Engineer: The target is a FAS1 domain-containing protein from Scenedesmaceae. Its largely helical site mixes leucines and methionines with polar and charged side chains, so a nanobody must cover greasy surface without stranding groups that prefer water.

The target sequence: MIMDAVAKDAATKAMLRLPLNVTAFVPTDTAFAKAAAKFGLGNDTSKLMANTCLLNALLKYHIMSPGMTQAKLATITSKNSMLVVSSTVNGATKTTAKVLKFKVEGNNIRVQGGATSATLGKIRNVVAGKGILHNVDHVLLPSANLTTLAQMTGCKVTL

The starting nanobody: QVQLVESGGGLVQAGGSLRLSCAASGRTLSNYVTGWFRQAPGKERDIVAAINWLLDTTYYADSVKGRFTISRDNAKNTVYLQMNSLKPEDTAVYYCNAQQIPFGFKGLYSSWGQGTQVTVSS

Co-folded model of the target and the binder:
Amino acid sequence: MIMDAVAKDAATKAMLRLPLNVTAFVPTDTAFAKAAAKFGLGNDTSKLMANTCLLNALLKYHIMSPGMTQAKLATITSKNSMLVVSSTVNGATKTTAKVLKFKVEGNNIRVQGGATSATLGKIRNVVAGKGILHNVDHVLLPSANLTTLAQMTGCKVTL
Amino acid sequence: QVQLVESGGGLVQAGGSLRLSCAASGRTLSNYVTGWFRQAPGKERDIVAAINWLLDTTYYADSVKGRFTISRDNAKNTVYLQMNSLKPEDTAVYYCNAQQIPFGFKGLYSSWGQGTQVTVSS
């Protein structure tokens, strides 16, 4: 999927190769099926993909700056994702970036989200302009609880 | 599928300005990259500018930097190209494109508008 998106179409290549200095963790199709199952949707991902608010929040959680190869990821322990959420602390609104954590495991990297973790897939270190793309074997979730996820993202979860 | 309708083209004298609009229907563009391409007679369609709606980042071809500005209006689901200091070399059919950011979607489709003519006279 990731290689197909990058390779297939000149307009797609031009648009996706814009000079974005980011790391993106791209879940496999199997990873999305696992996430759909976790939300009670069987292995049908279409309802998850149709919830634009939730999908965009999850997209941002899978993206961080700057573009980092696997070798570079092995040198850090944590990084802010692009997902910034609001919370109420003592009646005041506060915004925070949701964090991804990294742990070297053998010849691989474990990417740890709030509720799930993933390892890099066989397709990794894919250069897209200044950006780096890695497949991951699970969808990174900042929360497993649908109520908390809705509060965190401001989305209505009607999955 | 997202449907795209361009507007705002026309005839303008060199040094003038035009604003192109591309209104989308069918899907919100909030997780798309949208852009403007142009095609002059006898040439291939080239990228002019693009905006990533999710990350709010922009791209400009060197030939238009400082003169053109891409922007969007989330509520209207519309992307714009403000074209200033127009030159005869900017004469082309301008096309809007929308490409969904790949994230578990089956069939990563490009959607194209029908094009709008921009003619810059001396």

How should I read the outcomes?

Analyst: Every structure and outcome here is a computed prediction, and none is a laboratory measurement. Numbering is sequential along each chain, not an antibody scheme. All mutations are in the binder, and each step is made from and compared with the current lead.

Engineer: What does p.Ser30Asp do in CDR1?

Analyst: It underperforms in silico, so the starting design stays. Aspartate keeps serine's hydrogen bond to target Asn56, but binder Asn31, Pro102 and Phe105 lose their packing against target Asn56, Leu16 and Met49, respectively. The added charge may disturb how the loops settle.

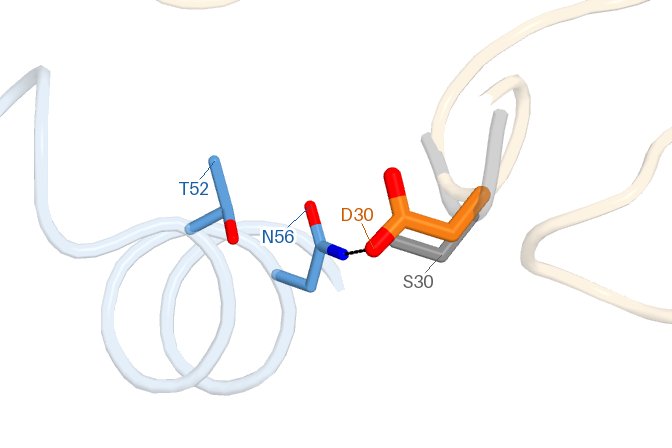
Binder p.Ser30Asp near target Thr52 and Asn56, with the old side chain gray, the new one orange and target residues blue. Throughout, dashed lines are the polar contacts of just the one model drawn; only those that persist from model to model count as bonds in the text.

Engineer: And p.Phe105Pro + p.Leu108Arg in CDR3?

Analyst: The pair is predicted to improve binding and becomes the current lead. Binder Phe105 lies against target Met49 and Leu55, whereas proline meets target Phe32, Thr45 and Met49. Binder Leu108 only grazes target Ala5, and arginine finds no lasting partner. Elsewhere, binder Gln99 loses its hydrogen bond to target Thr12. Proline may fit better and stiffen the loop, but neither mutation is isolated.

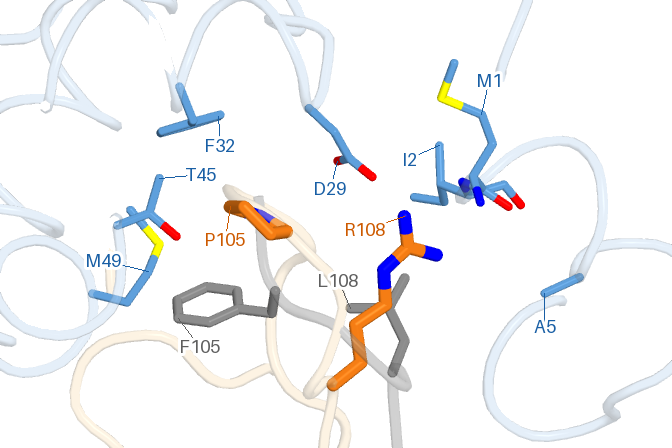
Binder p.Phe105Pro + p.Leu108Arg with target Ala5, Phe32, Thr45 and Met49.

Engineer: How about p.Tyr59Phe + p.Arg108Phe?

Analyst: That is expected to be a much weaker binder and is dropped. In CDR2, phenylalanine keeps tyrosine's contacts with target Leu18 and Pro19. In CDR3, Phe108 reaches target Thr12, and binder Pro102 gains target Leu16. These contacts don't explain the decline, which could come from either mutation.

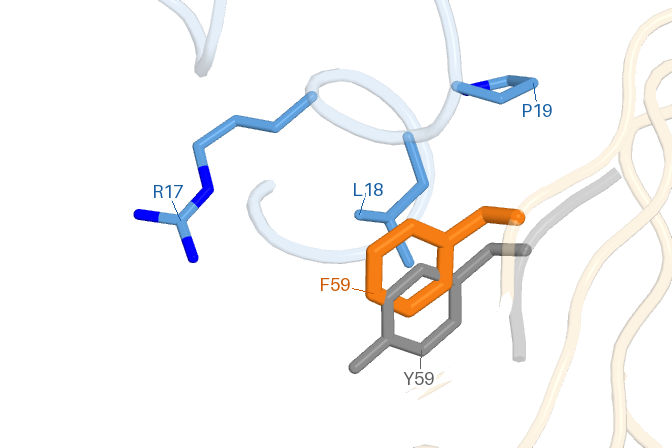
Binder p.Tyr59Phe beside target Arg17, Leu18 and Pro19.

Engineer: What comes of p.Thr57Val in CDR2?

Analyst: It outperforms the current lead in silico and is kept. Both side chains rest on target Leu20. Valine replaces a hydroxyl with a methyl at nearly the same size, which probably suits that nonpolar neighbor. Binder Gln99 also regains its hydrogen bond to target Thr12, though binder Asn31 loses packing against target Asn56.

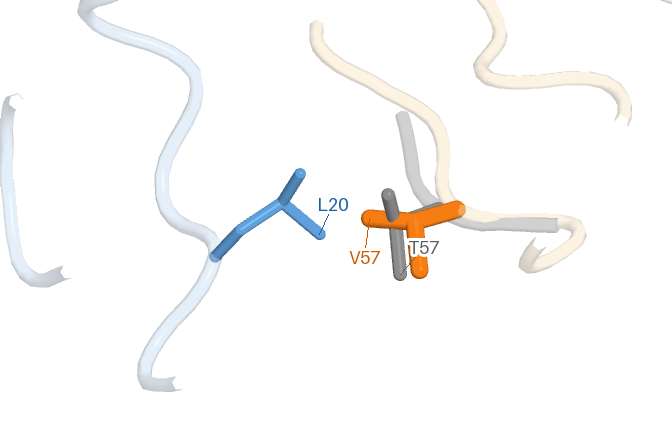
Binder p.Thr57Val next to target Leu20.

Engineer: Consider p.Gly35Asp + p.Leu54Ile, in CDR1 and CDR2.

Analyst: They are predicted to diminish binding sharply, so neither stays. Glycine hardly reaches target Met15, while aspartate forms a salt bridge with target Arg17. Isoleucine retains leucine's contacts with target Asn56, Leu59 and Lys60. However, the nanobody shifts. Despite some new contacts, binder Asn31 loses its hydrogen bond to target Asn56, and binder Phe37 and Ala50 leave target Met15 and Leu18. The salt bridge apparently cannot repay what the pair costs.

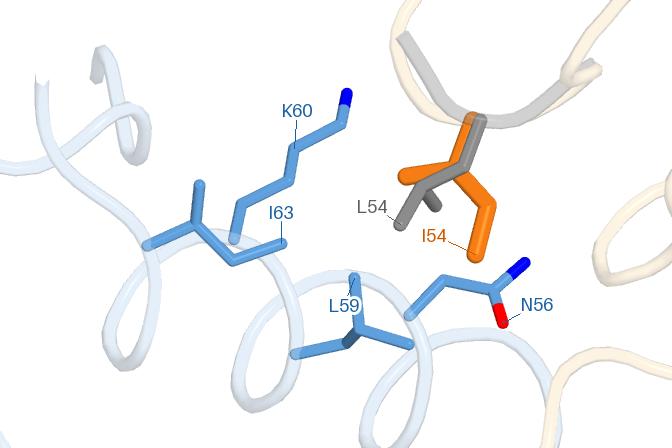
Binder p.Leu54Ile among target Asn56, Leu59, Lys60 and Ile63.

Engineer: What about p.Ser30Tyr + p.Ile101Thr?

Analyst: This variant underperforms badly in silico and is set aside. In the current lead, Ser30 hydrogen-bonds to target Asn56, and Ile101 in CDR3 touches target Leu59. The variant cannot be placed reliably, so its contacts are unknown. Tyrosine may be too bulky, or threonine too small and polar.

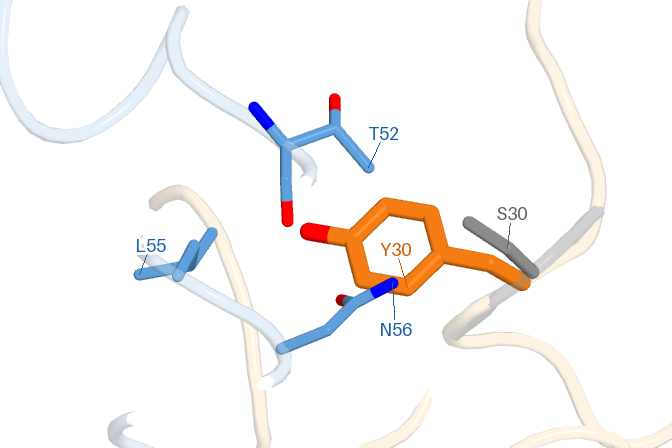
Binder p.Ser30Tyr, laid onto the earlier design's pose, near target Thr52, Leu55 and Asn56.

Engineer: And p.Thr34Val + p.Trp53Leu, in CDR1 and CDR2?

Analyst: Together they are predicted to boost binding, and both carry forward. Threonine just brushes target Met15 and valine has no stable target partner, nor does either residue at binder position 53. Binder Phe37 gains target Ala10 and leaves target Met15, while binder Gln99 and Trp112 lose packing against target Thr12 and Ala11. The contacts leave the gain unexplained, though an effect on loop shape is possible.

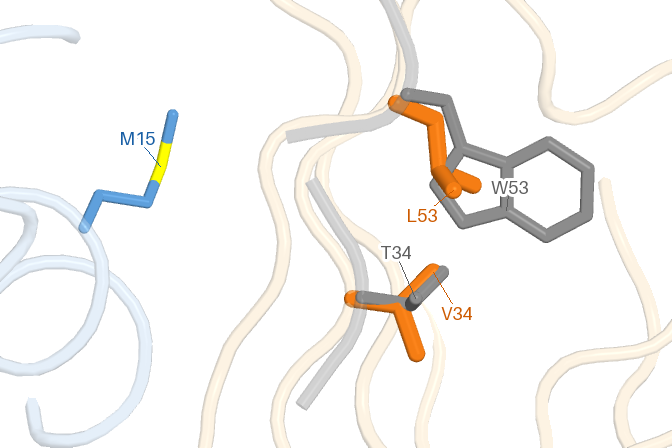
Binder p.Thr34Val + p.Trp53Leu with target Met15.

Engineer: How does p.Leu55Ser fare in CDR2?

Analyst: It is predicted to impair binding severely, so leucine stays. Binder Leu55 now leans on target Met82, and with serine no dependable arrangement emerges. A small hydroxyl-bearing side chain probably cannot replace that hydrophobic cover.

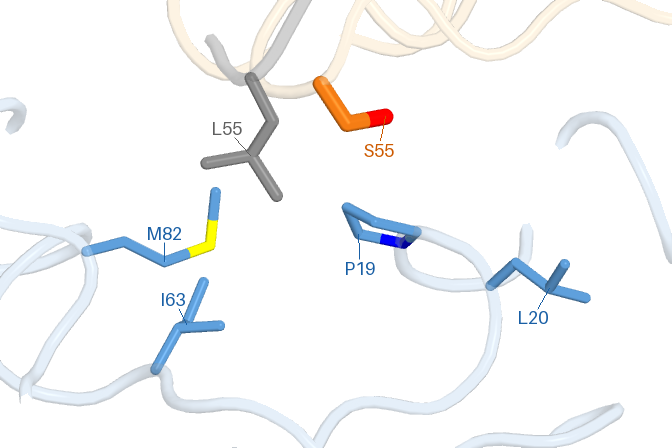
Binder p.Leu55Ser with target Pro19, Leu20, Ile63 and Met82.

Engineer: In the same loop, what of p.Ile51Lys + p.Leu55Phe?

Analyst: A far weaker binder is expected, and the current lead stands. Phenylalanine keeps target Met82 and adds target Lys60 and Ile63. Isoleucine skims target Leu18, while lysine makes no persistent contact. This isoleucine usually faces a nanobody's core, so a buried charge might be the cost, but the larger ring could also be responsible.

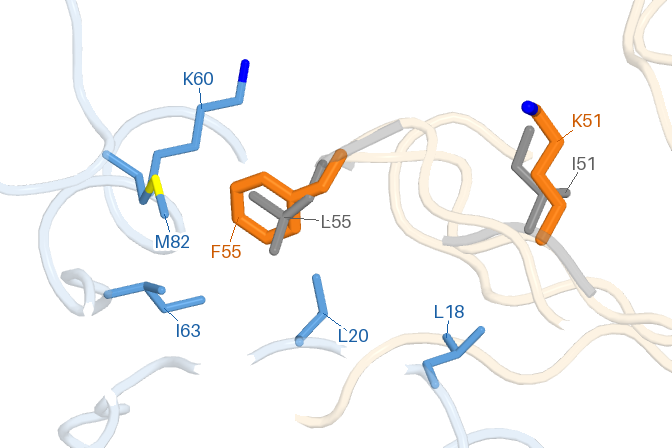
Binder p.Ile51Lys + p.Leu55Phe with target Leu18, Lys60, Ile63 and Met82.

Engineer: What does p.Leu54Asp do alone?

Analyst: It is predicted to diminish binding greatly and is discarded. Leucine nestles against target Asn56, Leu59 and Lys60, whereas the aspartate variant has no trustworthy placement. A nearby lysine might seem to invite an acid, but its long side chain also offers hydrocarbon surface. This spot appears to favor nonpolar packing.

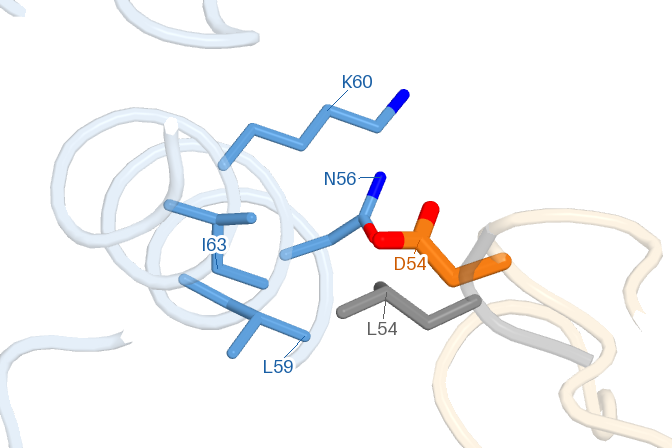
Binder p.Leu54Asp among target Asn56, Leu59, Lys60 and Ile63.

Engineer: And the step with p.Asn52Trp + p.Phe103Val?

Analyst: It underperforms by a wide margin in silico and is not kept. Binder Phe103, in CDR3, occupies a pocket of target Pro27, Phe32, Leu55, Leu58, Leu59 and His62. Binder Asn52, in CDR2, lightly touches target Leu18 and Leu20. The variant's position is uncertain. Valine may underfill the pocket, tryptophan may crowd the target loop, or both.

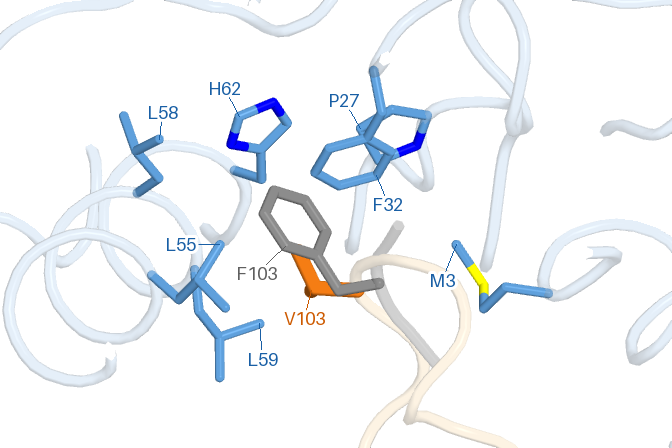
Binder p.Phe103Val with target Pro27, Phe32, Leu55, Leu58, Leu59 and His62.

Engineer: How about p.Leu54Phe + p.Pro105Leu?

Analyst: The pair is predicted to impair binding heavily, leaving the current lead unchanged. Binder Leu54 sits on the target helix around Leu59, and binder Pro105 now meets target Asp29, Phe32, Thr45 and Met49. No reliable complex shows what replaces those contacts. Both new side chains are larger, so crowding is plausible.

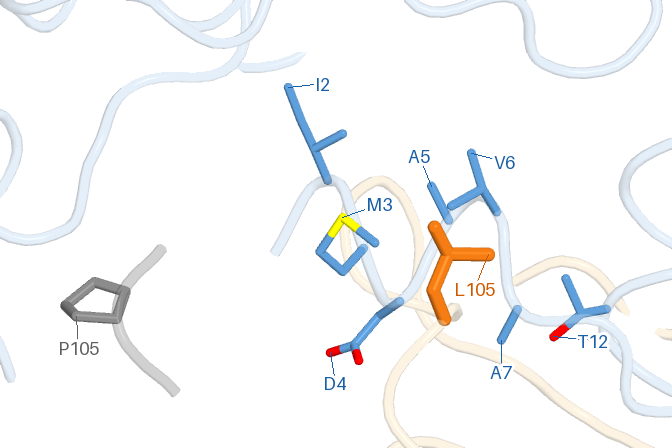
Binder p.Pro105Leu, laid onto the earlier design's pose, with target Ile2 through Ala7 and Thr12.

Engineer: What happens with p.Leu54Asp + p.Phe103Trp?

Analyst: It is expected to be a much weaker binder and is dropped. Its placement is unresolved, so neither leucine's helix contacts nor phenylalanine's pocket contacts have a known replacement. Aspartate alone already causes a large predicted loss, so this step cannot tell us whether tryptophan fits.

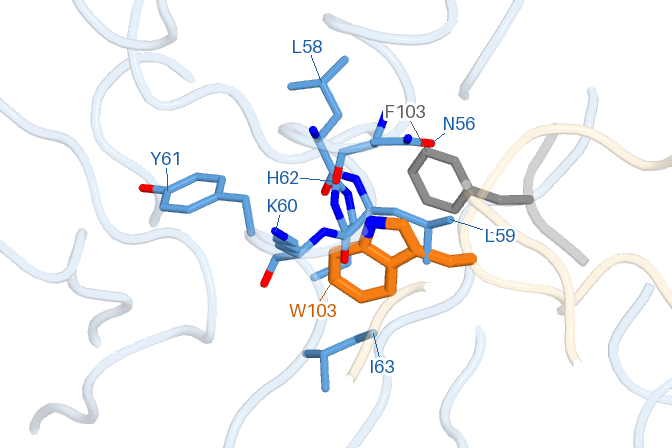
Binder p.Phe103Trp, laid onto the earlier design's pose, with target Asn56 and Leu58 through Ile63.

Engineer: How does p.Ser30Asp behave on the current lead?

Analyst: It again underperforms in silico, and serine remains. This time the hydrogen bond to target Asn56 gives way to a glancing touch. Since aspartate fares worse with or without that bond, its charge or shape is probably a poor match here.

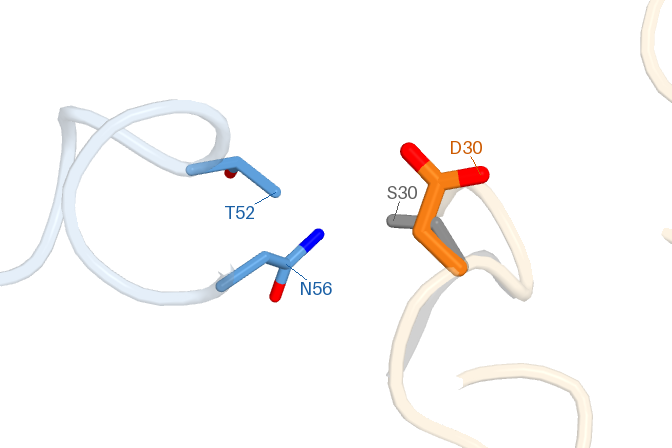
Binder p.Ser30Asp beside target Thr52 and Asn56.

Engineer: And p.Val33Ile + p.Pro105Leu?

Analyst: They are predicted to diminish binding and are not carried forward. In CDR1, isoleucine keeps valine's contacts with target Met15 and Leu18. Leucine retains target Met49 but gives up proline's contacts with target Asp29, Phe32 and Thr45. Binder Asn31 also replaces binder Ile101 against target Leu59. The lost packing suggests proline fits better, although isoleucine may share the blame.

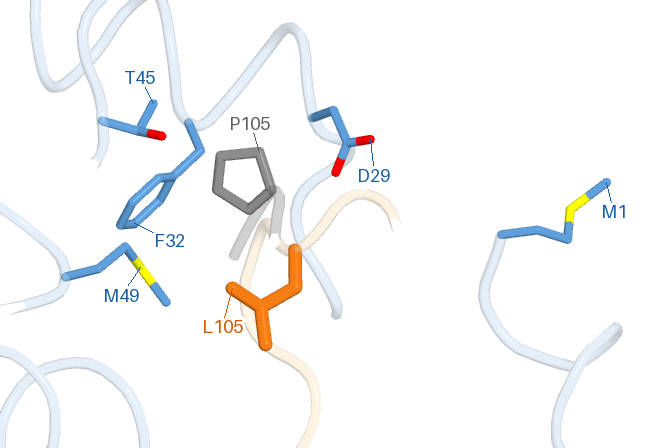
Binder p.Pro105Leu with target Asp29, Phe32, Thr45 and Met49.

Engineer: What about p.Ser30Asp + p.Asn31Lys?

Analyst: That combination underperforms severely in silico, so the current lead holds. Both original CDR1 residues hydrogen-bond to target Asn56, and the asparagine also packs against it. The variant has no convincing placement. The decline exceeds that of aspartate alone, suggesting that the long, charged lysine adds a cost in this pairing.

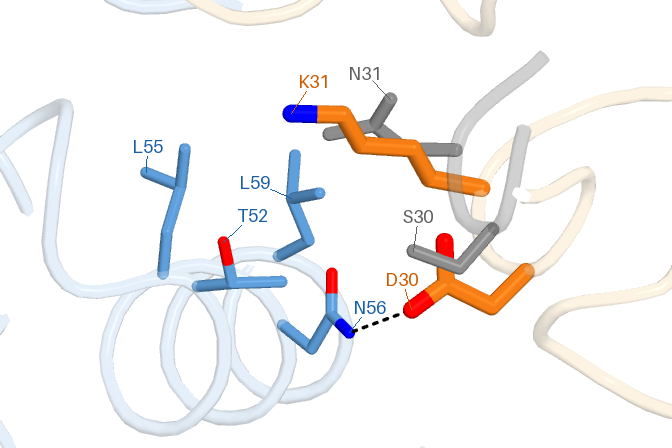
Binder p.Ser30Asp + p.Asn31Lys with target Thr52, Leu55, Asn56 and Leu59.

Engineer: Which design is best overall?

Analyst: The one carrying p.Thr34Val + p.Trp53Leu + p.Thr57Val + p.Phe105Pro + p.Leu108Arg. It far outperforms the start in silico, and its interface is confidently predicted.

Its sequence: QVQLVESGGGLVQAGGSLRLSCAASGRTLSNYVVGWFRQAPGKERDIVAAINLLLDVTYYADSVKGRFTISRDNAKNTVYLQMNSLKPEDTAVYYCNAQQIPFGPKGRYSSWGQGTQVTVSS

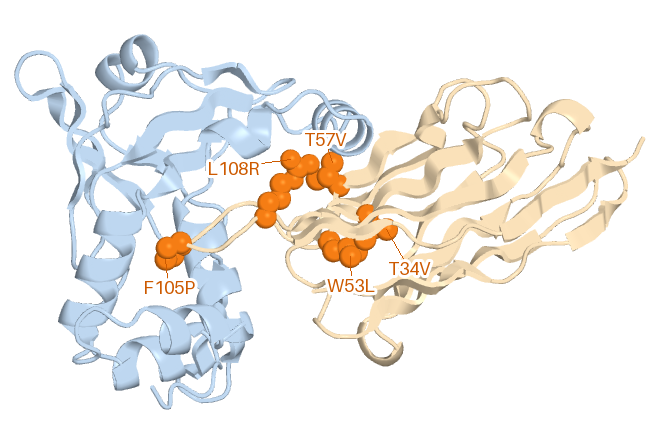
The whole final complex, with the target pale blue, the binder pale orange and side chains that differ from the start as orange spheres.

Engineer: So what does this target want from a binder?

Analyst: The predictions favor closely fitted hydrophobic side chains with neutral polar partners beside them. In CDR3, that means aromatic Phe103 in the leucine-rich pocket, Ile101 on target Leu59 and compact Pro105 by target Phe32 and Met49, though these positions change only in paired mutations. In CDR2, single mutations support nonpolar residues: Leu54 against the target helix, Leu55 on target Met82 and Val57 on target Pro19 and Leu20.

Small, uncharged Ser30 and Asn31 on the binder supply hydrogen bonds to target Asn56. Binder Tyr59 adds one to target Arg17, while binder Val33 covers target Met15 and Leu18.

The predictions argue against aspartate at binder positions 30 and 54 and serine at 55, and less directly against shrinking Phe103 or enlarging Pro105. They favor preserving this fit over adding a salt bridge or extra contacts that disturb it.